A phenylalanine set among charged helical residues is the most distinctive feature of this site on an ABM domain-containing protein from Cuniculiplasma. The binder is an antibody Fv, and every structure and binding outcome here comes from computer prediction, not measurement.

Target: MIVVENRIRVSKDFRNEFEERFKNRQSNLKKFNGFVRNYILKPTGTDDEYVVMTLWESRKDFDSWTDSADFKESHSMPMPQGSILDRPVLKIHEVIQEI

Starting Fv: VH: QVQLQESGPGLVAPSQSLSITCTVSGFSLTDYSVNWVRQPPGKGLEWLGMIASNGDTDYNSALKSRLSISKDNSKSQVFLKMNSLHTDDTARYYCARLTISESSYWGQGTTVTVSS VL: DIVLTQSPASLSASVGETVTITCRASGNANYFLAWYQQKQGKSPQLLVYYTSNLADGVPSRFSGSGSGTQYSLKINSLQPDDFGSYYCQHKLGDVTFGGGTKLEIK

The two are predicted to dock like this:
Amino acid sequence: MIVVENRIRVSKDFRNEFEERFKNRQSNLKKFNGFVRNYILKPTGTDDEYVVMTLWESRKDFDSWTDSADFKESHSMPMPQGSILDRPVLKIHEVIQEI
Amino acid sequence: QVQLQESGPGLVAPSQSLSITCTVSGFSLTDYSVNWVRQPPGKGLEWLGMIASNGDTDYNSALKSRLSISKDNSKSQVFLKMNSLHTDDTARYYCARLTISESSYWGQGTTVTVSS
Amino acid sequence: DIVLTQSPASLSASVGETVTITCRASGNANYFLAWYQQKQGKSPQLLVYYTSNLADGVPSRFSGSGSGTQYSLKINSLQPDDFGSYYCQHKLGDVTFGGGTKLEIK
């Protein structure tokens, strides 16, 4: 099982618009082999980092999704200029324990 | 360990067809797409197309009418066919497993010369 | 359908210098921009993916940045081993490569 995190710093002026982008796209993930769960994490306090966290049974399941037409459609629409404060950071980790 | 290896004809006459085989190991063709990329001598990289894990194909729009990509999952082989060859199709041909993430695997490439 | 325009086409620099290679996309690449290094006679090797993520084993003197239509690869403290060609790549379904930058070390 792997965790894929896309860490995105979002301008306060664009937070509502950023959050709205995910409401319809989440239902399409359930149809993909090896999809486990998706979390959209909102920062607390003074932090500005959102995390799009997706769990997959394996790396190959994630890579298959990123090659799909669904992935292309959901990721082809950029955010407005200035809404992303810094370049996104992608992290991939293997789950070694789940309780 | 992930490996890809191209096998092609070397020399081909103009107007003929090119056939190249990519043999893969260390992964299943049912799990990953395979891409074809060529590089003319002294020039840059040009994507030709891909075949997805489910068998769907996509092609460079400029070359689509001349290209066909297929595979045999049980033999771990991907096939590139290009019709109506010109001398401009002289290049090193690569197969590659490309992702948007942290890994990329390329074969060594095979040189194809189109000449009479 | 995105076209990538890479500059400069060639570059000479001394060991220890810092260089920057740029890649302009004809439309918004939405951070799906990678950088490859190709040494003469070798297959391309991934350096950077998703704009700024270093591939496994790539030295930290390489860094990627950018957004929208403008992306850059920076190489700090140039080493003799950095000689070769560099290509930007956009991948979102379709794949496109930049025209390349040949880096020669004085």
């Amino acid at each position: 099982m792997i965790v894929v995190e896309n860490r995105i710093r979002v301008s306060k002026d664009f937070r509502n618009e950023f959050e709205e982008r995910f409401k319809n796209r989440q239902s399409n993930l359930k149809k993909f082999n090896g999809f486990v769960r998706n979390y959209i994490l909102k920062p607390t306090g003074t932090d500005d980092e959102y995390v799009v966290m997706t769990l997959w049974e394996s790396r190959k399941d994630f890579d298959s999704w990123t090659d799909s037409a669904d992935f292309k459609e959901s990721h082809s629409m950029p955010m407005p200029q200035g809404s992303i404060l810094d370049r996104p950071v992608l992290k991939i980790h293997e789950v070694i324990q789940e309780i | 360990q992930v490996q890809l290896q191209e096998s092609g004809p070397g020399l081909v006459a103009p107007s003929q067809s090119l056939s190249i085989t990519c043999t893969v190991s260390g992964f299943s063709l049912t799990d990953y797409s395979v891409n074809w990329v060529r590089q003319p001598p002294g020039k840059g990289l040009e994507w030709l197309g891909m075949i997805a894990s489910n068998g769907d194909t996509d092609y460079n729009s400029a070359l689509k009418s001349r290209l066909s990509i297929s595979k045999d999952n049980s033999k771990s082989q991907v096939f590139l066919k290009m019709n109506s060859l010109h001398t401009d199709d002289t290049a090193r041909y690569y197969c590659a497993r490309l992702t948007i993430s942290e890994s990329s695997y390329w074969g060594q490439g095979t040189t194809v010369t189109v000449s009479s | 359908d995105i076209v990538l325009t890479q500059s400069p086409a060639s570059l000479s620099a001394s060991v220890g210098e810092t260089v920057t290679i740029t890649c302009r996309a004809s439309g918004n690449a939405n951070y799906f921009l990678a950088w490859y290094q190709q040494k003469q006679g070798k297959s391309p090797q991934l350096l950077v993916y998703y704009t700024s993520n270093l591939a496994d084993g790539v030295p930290s003197r390489f860094s990627g940045s950018g957004s929208g239509t403008q992306y850059s690869l920076k190489i700090n403290s140039l080493q003799p081993d950095d000689f070769g060609s560099y290509y930007c790549q956009h991948k979102l379904g379709d794949v496109t490569f930049g025209g390349g930058t040949k880096l020669e070390i004085k």

Numbering runs sequentially along each chain, not by an antibody scheme. The heavy chain meets the target's helical stretch from Arg59 to Phe71, while the light chain covers Asp67 to Pro78, Arg87 to Leu90, and Asn6. Each mutant is compared with the baseline, the best design so far.

Light-chain Asn53Gly, in CDR-L2, is predicted to bind tighter than the starting design. The asparagine lies against target Leu90 and hydrogen-bonds to its backbone, whereas glycine makes no lasting contact. Heavy-chain Ser101 also loses its hydrogen bond to target Asp63. These losses don't explain the gain, though glycine may let the loop settle more comfortably. This mutant becomes the baseline.

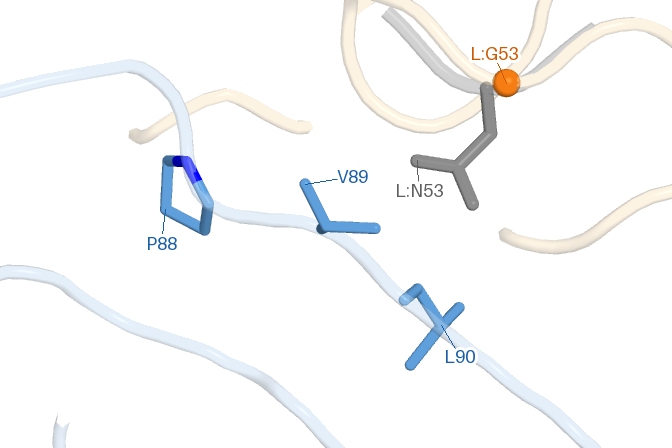
Light-chain Asn53Gly near target Pro88, Val89 and Leu90, with the old side chain gray, the new one orange and target residues blue. These views use one predicted model apiece and draw its polar contacts as dashes; the discussion ignores those that don't recur across predictions.

Heavy-chain Thr99His with light-chain Asp94Gly yields a binder expected to grip less firmly than the baseline. In CDR-H3, threonine only rests on target Asp63, while histidine reaches Phe62 and Thr66 too, hydrogen-bonding to Asp63 and Thr66. However, heavy-chain Tyr32 loses its own bond to Asp63, and Gly94 in CDR-L3 gives up a salt bridge to target Lys72. Either change could be responsible, and neither is kept.

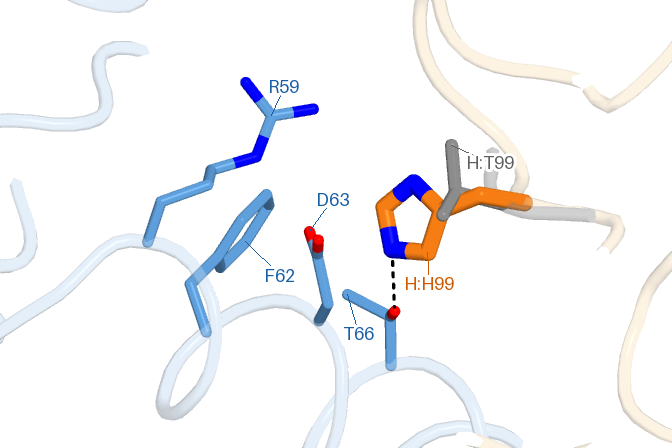
Heavy-chain Thr99His with target Arg59, Phe62, Asp63 and Thr66.

With heavy-chain Ser101Thr and light-chain Gly53Gln introduced, predicted affinity rises. Threonine keeps serine's hydrogen bond to target Arg59 and, with its extra methyl group, also meets Phe62. Glutamine restores the bond to the target's Leu90 backbone and lies along Val89 and Leu90. An amide suits an exposed strand backbone, and the longer stem may reach it more easily than asparagine does. The credit can't be divided, and both changes enter the baseline.

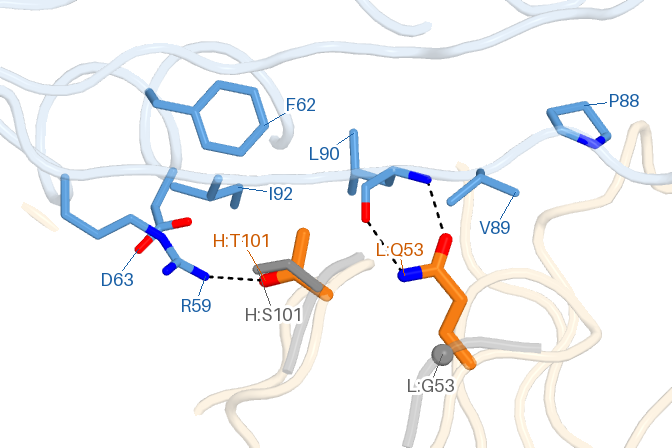
Heavy-chain Ser101Thr and light-chain Gly53Gln with target Arg59, Phe62, Asp63, Val89 and Leu90.

Light-chain Asp94Thr comes out on par with the baseline in predicted binding. The salt bridge to target Lys72 disappears, and threonine only grazes the lysine. That bridge may be worth little, as is common when water competes for both charges. Asp94 stays.

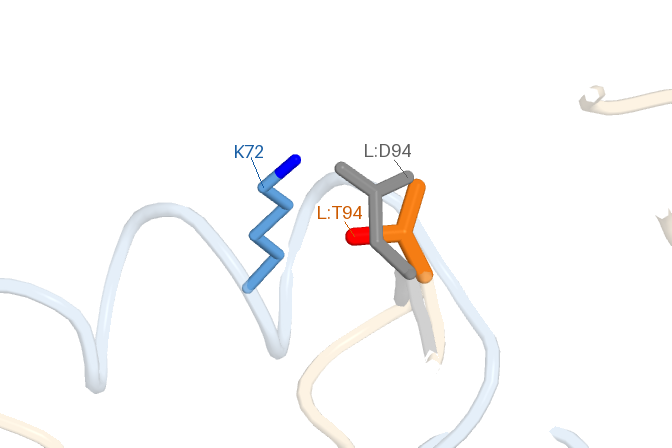
Light-chain Asp94Thr beside target Lys72.

Light-chain Leu92Ile gives a binder modelled to hold on about as firmly as the baseline. This CDR-L3 leucine spans target Phe71, Lys72, His75 and Ser76, while isoleucine, branching closer to the backbone, retains only the first two. Hydrophobic contact with the ring and the lysine's stem may be the useful part. Leucine is retained.

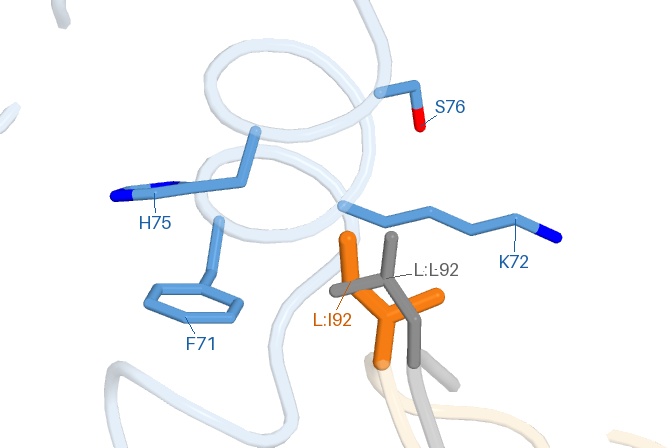
Light-chain Leu92Ile with target Phe71, Lys72, His75 and Ser76.

With light-chain Gln53Tyr in place, computed affinity falls sharply. Tyrosine still bonds to the target's Leu90 backbone, but trades packing on Val89 and Leu90 for packing and a hydrogen bond with Arg87. Nearby light-chain Tyr50 also picks up Arg87 and loses all contact with target Asn6. The bulky ring seems to disturb its neighbor, which would fit glycine and glutamine both being accommodated here. The baseline keeps Gln53.

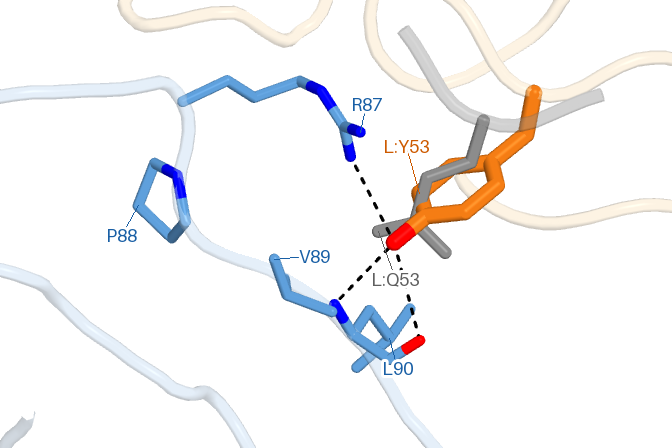
Light-chain Gln53Tyr with target Arg87, Pro88, Val89 and Leu90.

For light-chain Asp94Glu, the prediction is binding level with the baseline. Glutamate makes the same salt bridge to target Lys72, whose flexible side chain can presumably meet an acid of either length. The change is not adopted.

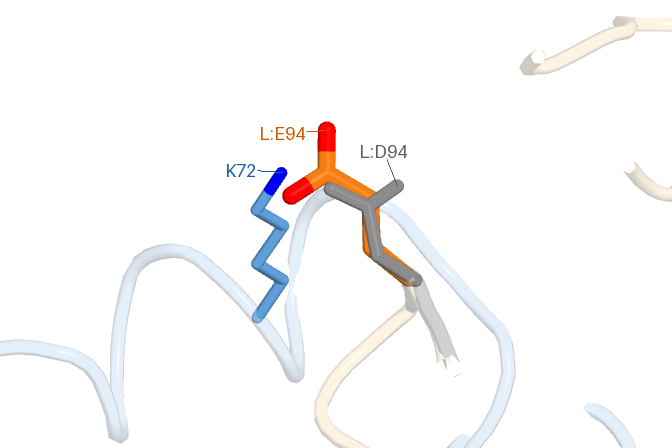
Light-chain Asp94Glu beside target Lys72.

Heavy-chain Thr99Tyr with light-chain Phe32Leu produces a binder predicted to grip far less firmly. Threonine now only brushes target Asp63, whereas tyrosine presses against it and hydrogen-bonds to Asp67. In CDR-L1, phenylalanine sits against target Phe71 and His75, but leucine loses Phe71 and scarcely reaches His75. The bridge from light-chain Asp94 to Lys72 also goes. Lost aromatic packing is a plausible cause, but so is crowding at position 99, and both changes are dropped.

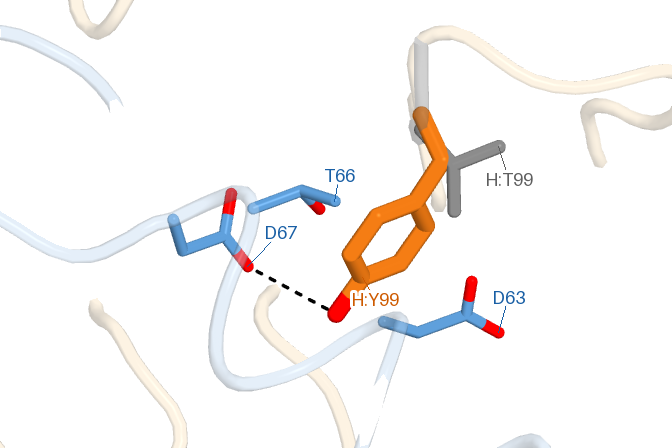
Heavy-chain Thr99Tyr with target Asp63, Thr66 and Asp67.

With light-chain Tyr50Arg and Leu92Lys introduced, predicted affinity drops steeply. Tyr50 normally hydrogen-bonds to target Asn6 and covers Pro88 and Leu90, while Leu92 occupies the patch around Phe71. The mutant has no reliable modelled placement, so its contacts can't be read. Putting positive charges on two largely nonpolar contacts, close to target Arg87 and Lys72, probably hurts, though neither change is isolated. The baseline stands.

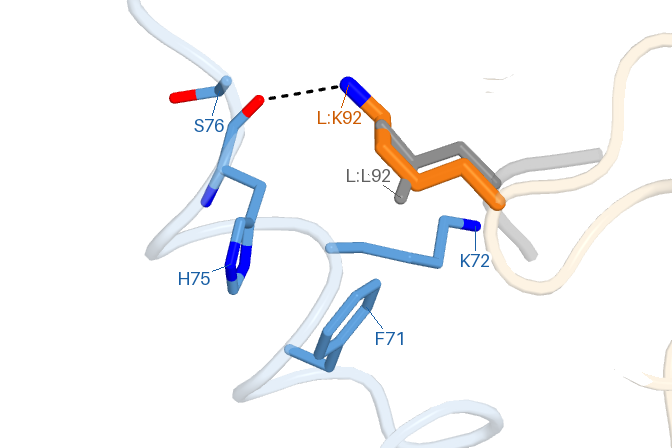
Light-chain Leu92Lys with target Phe71, Lys72, His75 and Ser76.

Heavy-chain Asn54Asp is predicted to bind much like the baseline. Neither residue at this CDR-H2 position stays in touch with the target, so the new charge apparently has nothing to act on. Asn54 remains.

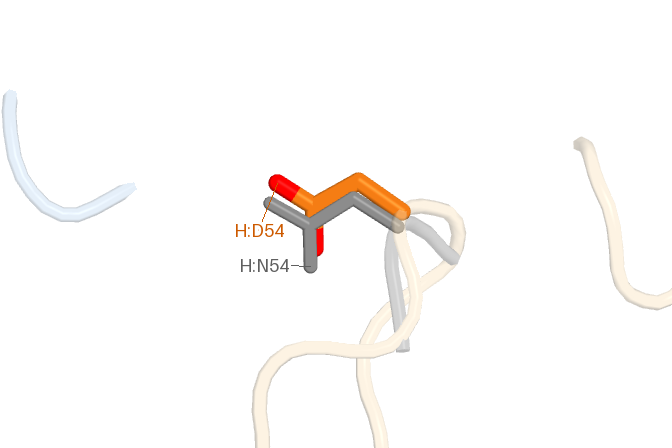
Heavy-chain Asn54Asp, with no target residue close enough to draw.

Heavy-chain Tyr32Asp with heavy-chain Thr101Ala yields a binder expected to hold less firmly. In CDR-H1, tyrosine rests on target Lys60 and Asp63 and hydrogen-bonds to the latter, while aspartate puts one negative charge beside another. Alanine loses threonine's bond to Arg59 and its contact with Phe62. Heavy-chain Arg97 gains a salt bridge to Asp63, and the heavy-chain Asp31 backbone bonds to target Ser64, but these evidently don't compensate. Neither change is carried forward.

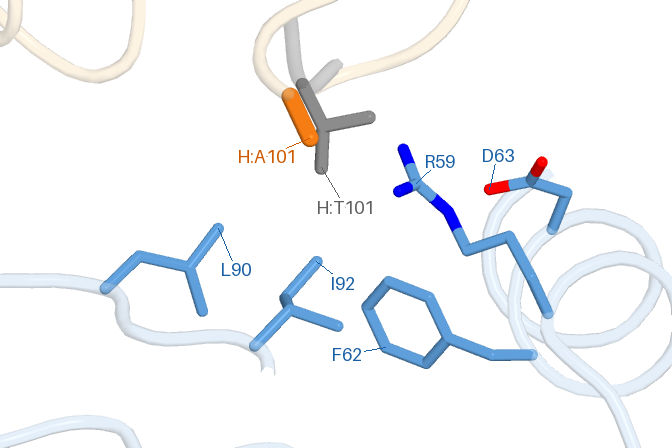
Heavy-chain Thr101Ala with target Arg59, Phe62, Asp63, Leu90 and Ile92.

With light-chain Asn30Tyr introduced, modelled affinity holds steady. The CDR-L1 asparagine bonds to the target's His75 backbone and touches Pro78, whereas tyrosine bonds to the Ser76 backbone and lies on Ser76 and Met77. Light-chain Asn28, Leu92 and Asp94 lose touch with Pro78, Ser76 and Lys72, respectively. It looks like an even exchange, and Asn30 is kept.

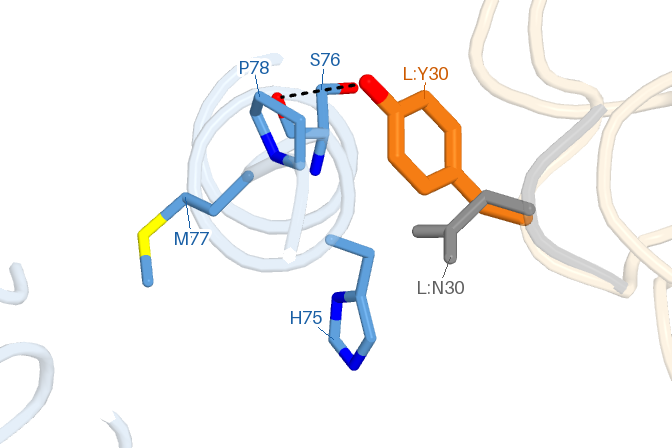
Light-chain Asn30Tyr with target His75, Ser76, Met77 and Pro78.

Heavy-chain Glu102Asp ties with the baseline in computed binding. The shorter acid in CDR-H3 preserves the salt bridge to target Arg59, suggesting that the exact reach is unimportant. Heavy-chain Thr99 and Thr101 add contacts with target Asp63 and Leu90 to no clear benefit, so Glu102 stays.

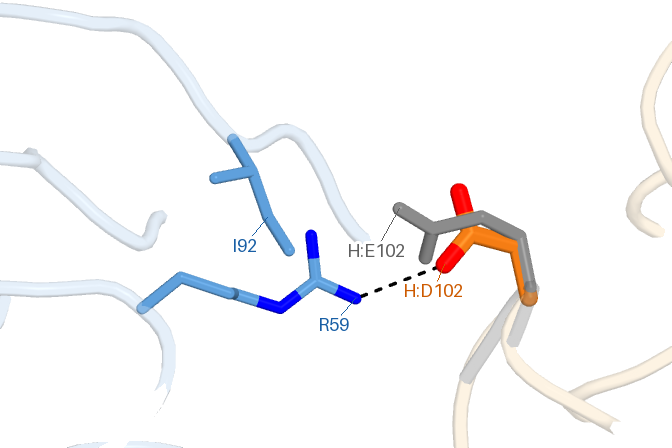
Heavy-chain Glu102Asp with target Arg59 and Ile92.

Heavy-chain Tyr32Asp with heavy-chain Ser103Asn gives a binder with a weaker predicted grip. Aspartate again replaces the ring and its hydrogen bond with a like charge near target Asp63, and heavy-chain Arg97 again bridges to that residue. Position 103 makes only glancing contact as either serine or asparagine. Tyr32Asp is common to two setbacks and is the likelier cause, although it is not tested alone. Both changes are discarded.

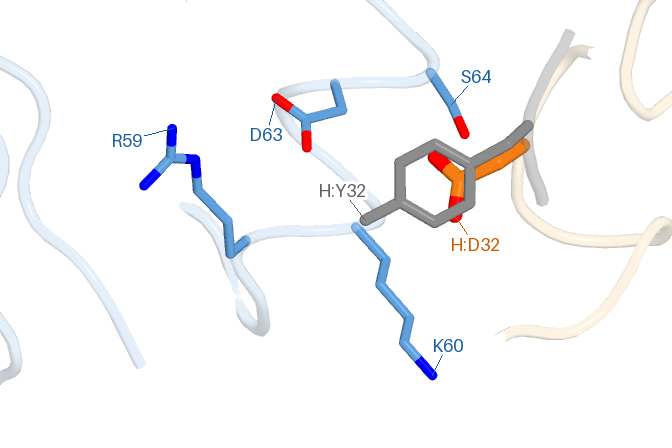
Heavy-chain Tyr32Asp with target Arg59, Lys60, Asp63 and Ser64.

With light-chain Asp94Trp in place, predicted affinity is essentially unchanged. The large ring hardly touches target Lys72, and the salt bridge is gone. Since threonine, glutamate and tryptophan all match aspartate, this position probably has room to spare and contributes little. The baseline is unaltered.

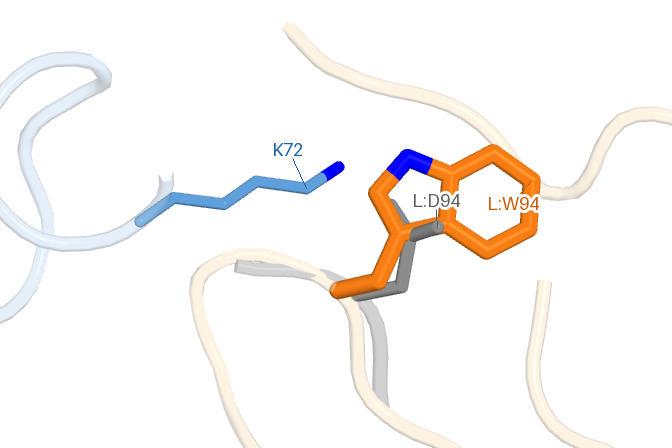
Light-chain Asp94Trp beside target Lys72.

Light-chain Ser52Gly is predicted to bind tighter than the baseline. The CDR-L2 serine touches and hydrogen-bonds to target Arg87, while glycine bonds to it through the loop's backbone. Light-chain Thr51 now rests on Arg87, and light-chain Tyr31 reaches target Ile84. Removing the side chain may let the surfaces nestle closer, with a backbone carbonyl serving as the arginine's partner. This mutant becomes the baseline.

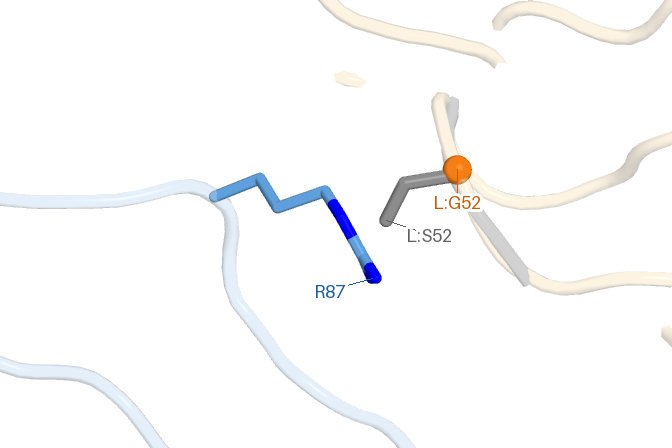
Light-chain Ser52Gly beside target Arg87.

Light-chain Asn28Asp yields a binder expected to grip about as firmly as the baseline. Both of these similarly shaped side chains lean on target Pro78 from CDR-L1, and proline offers no charge to pair with. The change is not kept.

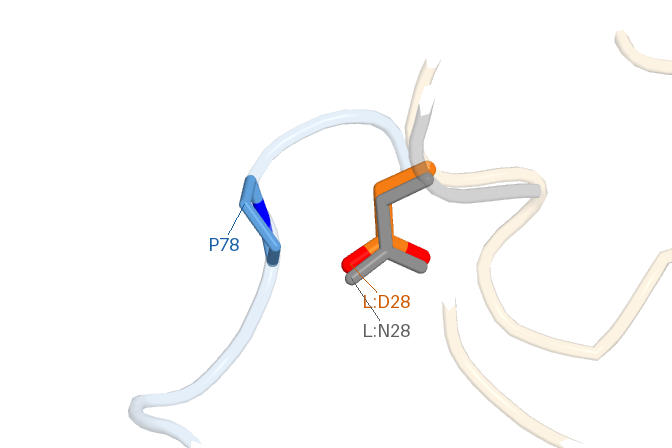
Light-chain Asn28Asp beside target Pro78.

The best design overall carries heavy-chain Ser101Thr with light-chain Ser52Gly and Asn53Gln. Its predicted binding is far better than that of the starting Fv, and its interface is modelled with confidence.

Final Fv: VH: QVQLQESGPGLVAPSQSLSITCTVSGFSLTDYSVNWVRQPPGKGLEWLGMIASNGDTDYNSALKSRLSISKDNSKSQVFLKMNSLHTDDTARYYCARLTITESSYWGQGTTVTVSS VL: DIVLTQSPASLSASVGETVTITCRASGNANYFLAWYQQKQGKSPQLLVYYTGQLADGVPSRFSGSGSGTQYSLKINSLQPDDFGSYYCQHKLGDVTFGGGTKLEIK

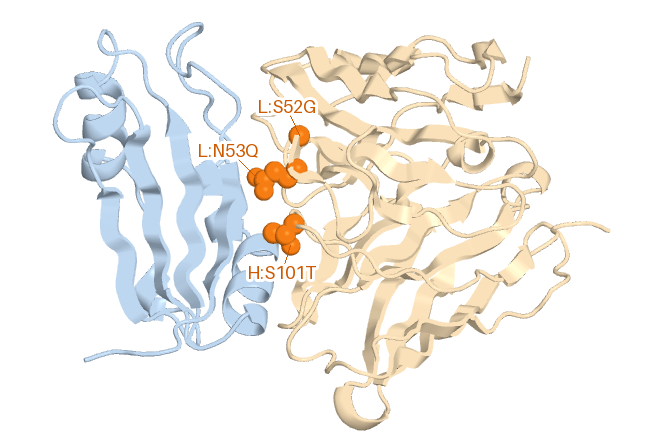
The final complex, with the target pale blue, the binder pale orange and side chains that differ from the start as orange spheres.

The predictions favor a close, unobstructed fit of CDR-L2 against target Arg87 to Leu90: glycine at light-chain 52, a slender amide at 53, and Tyr50 reaching target Asn6. Around target Phe71 and His75, they favor keeping the nonpolar cover of light-chain Phe32, leucine or isoleucine at light-chain 92, and heavy-chain Ile100. Target Arg59 is served by a hydroxyl at heavy-chain 101 and either acid at 102, and Asp63 by the hydrogen bond from heavy-chain Tyr32. Light-chain 28, 30 and 94 and heavy-chain 54 tolerate the changes tried.

The clearest thing to avoid is a bulky ring at light-chain 53. On the less certain evidence of paired changes, the predictions also disfavor an acid at heavy-chain 32, rings at heavy-chain 99, losing the ring at light-chain 32, and positive charges at light-chain 50 and 92.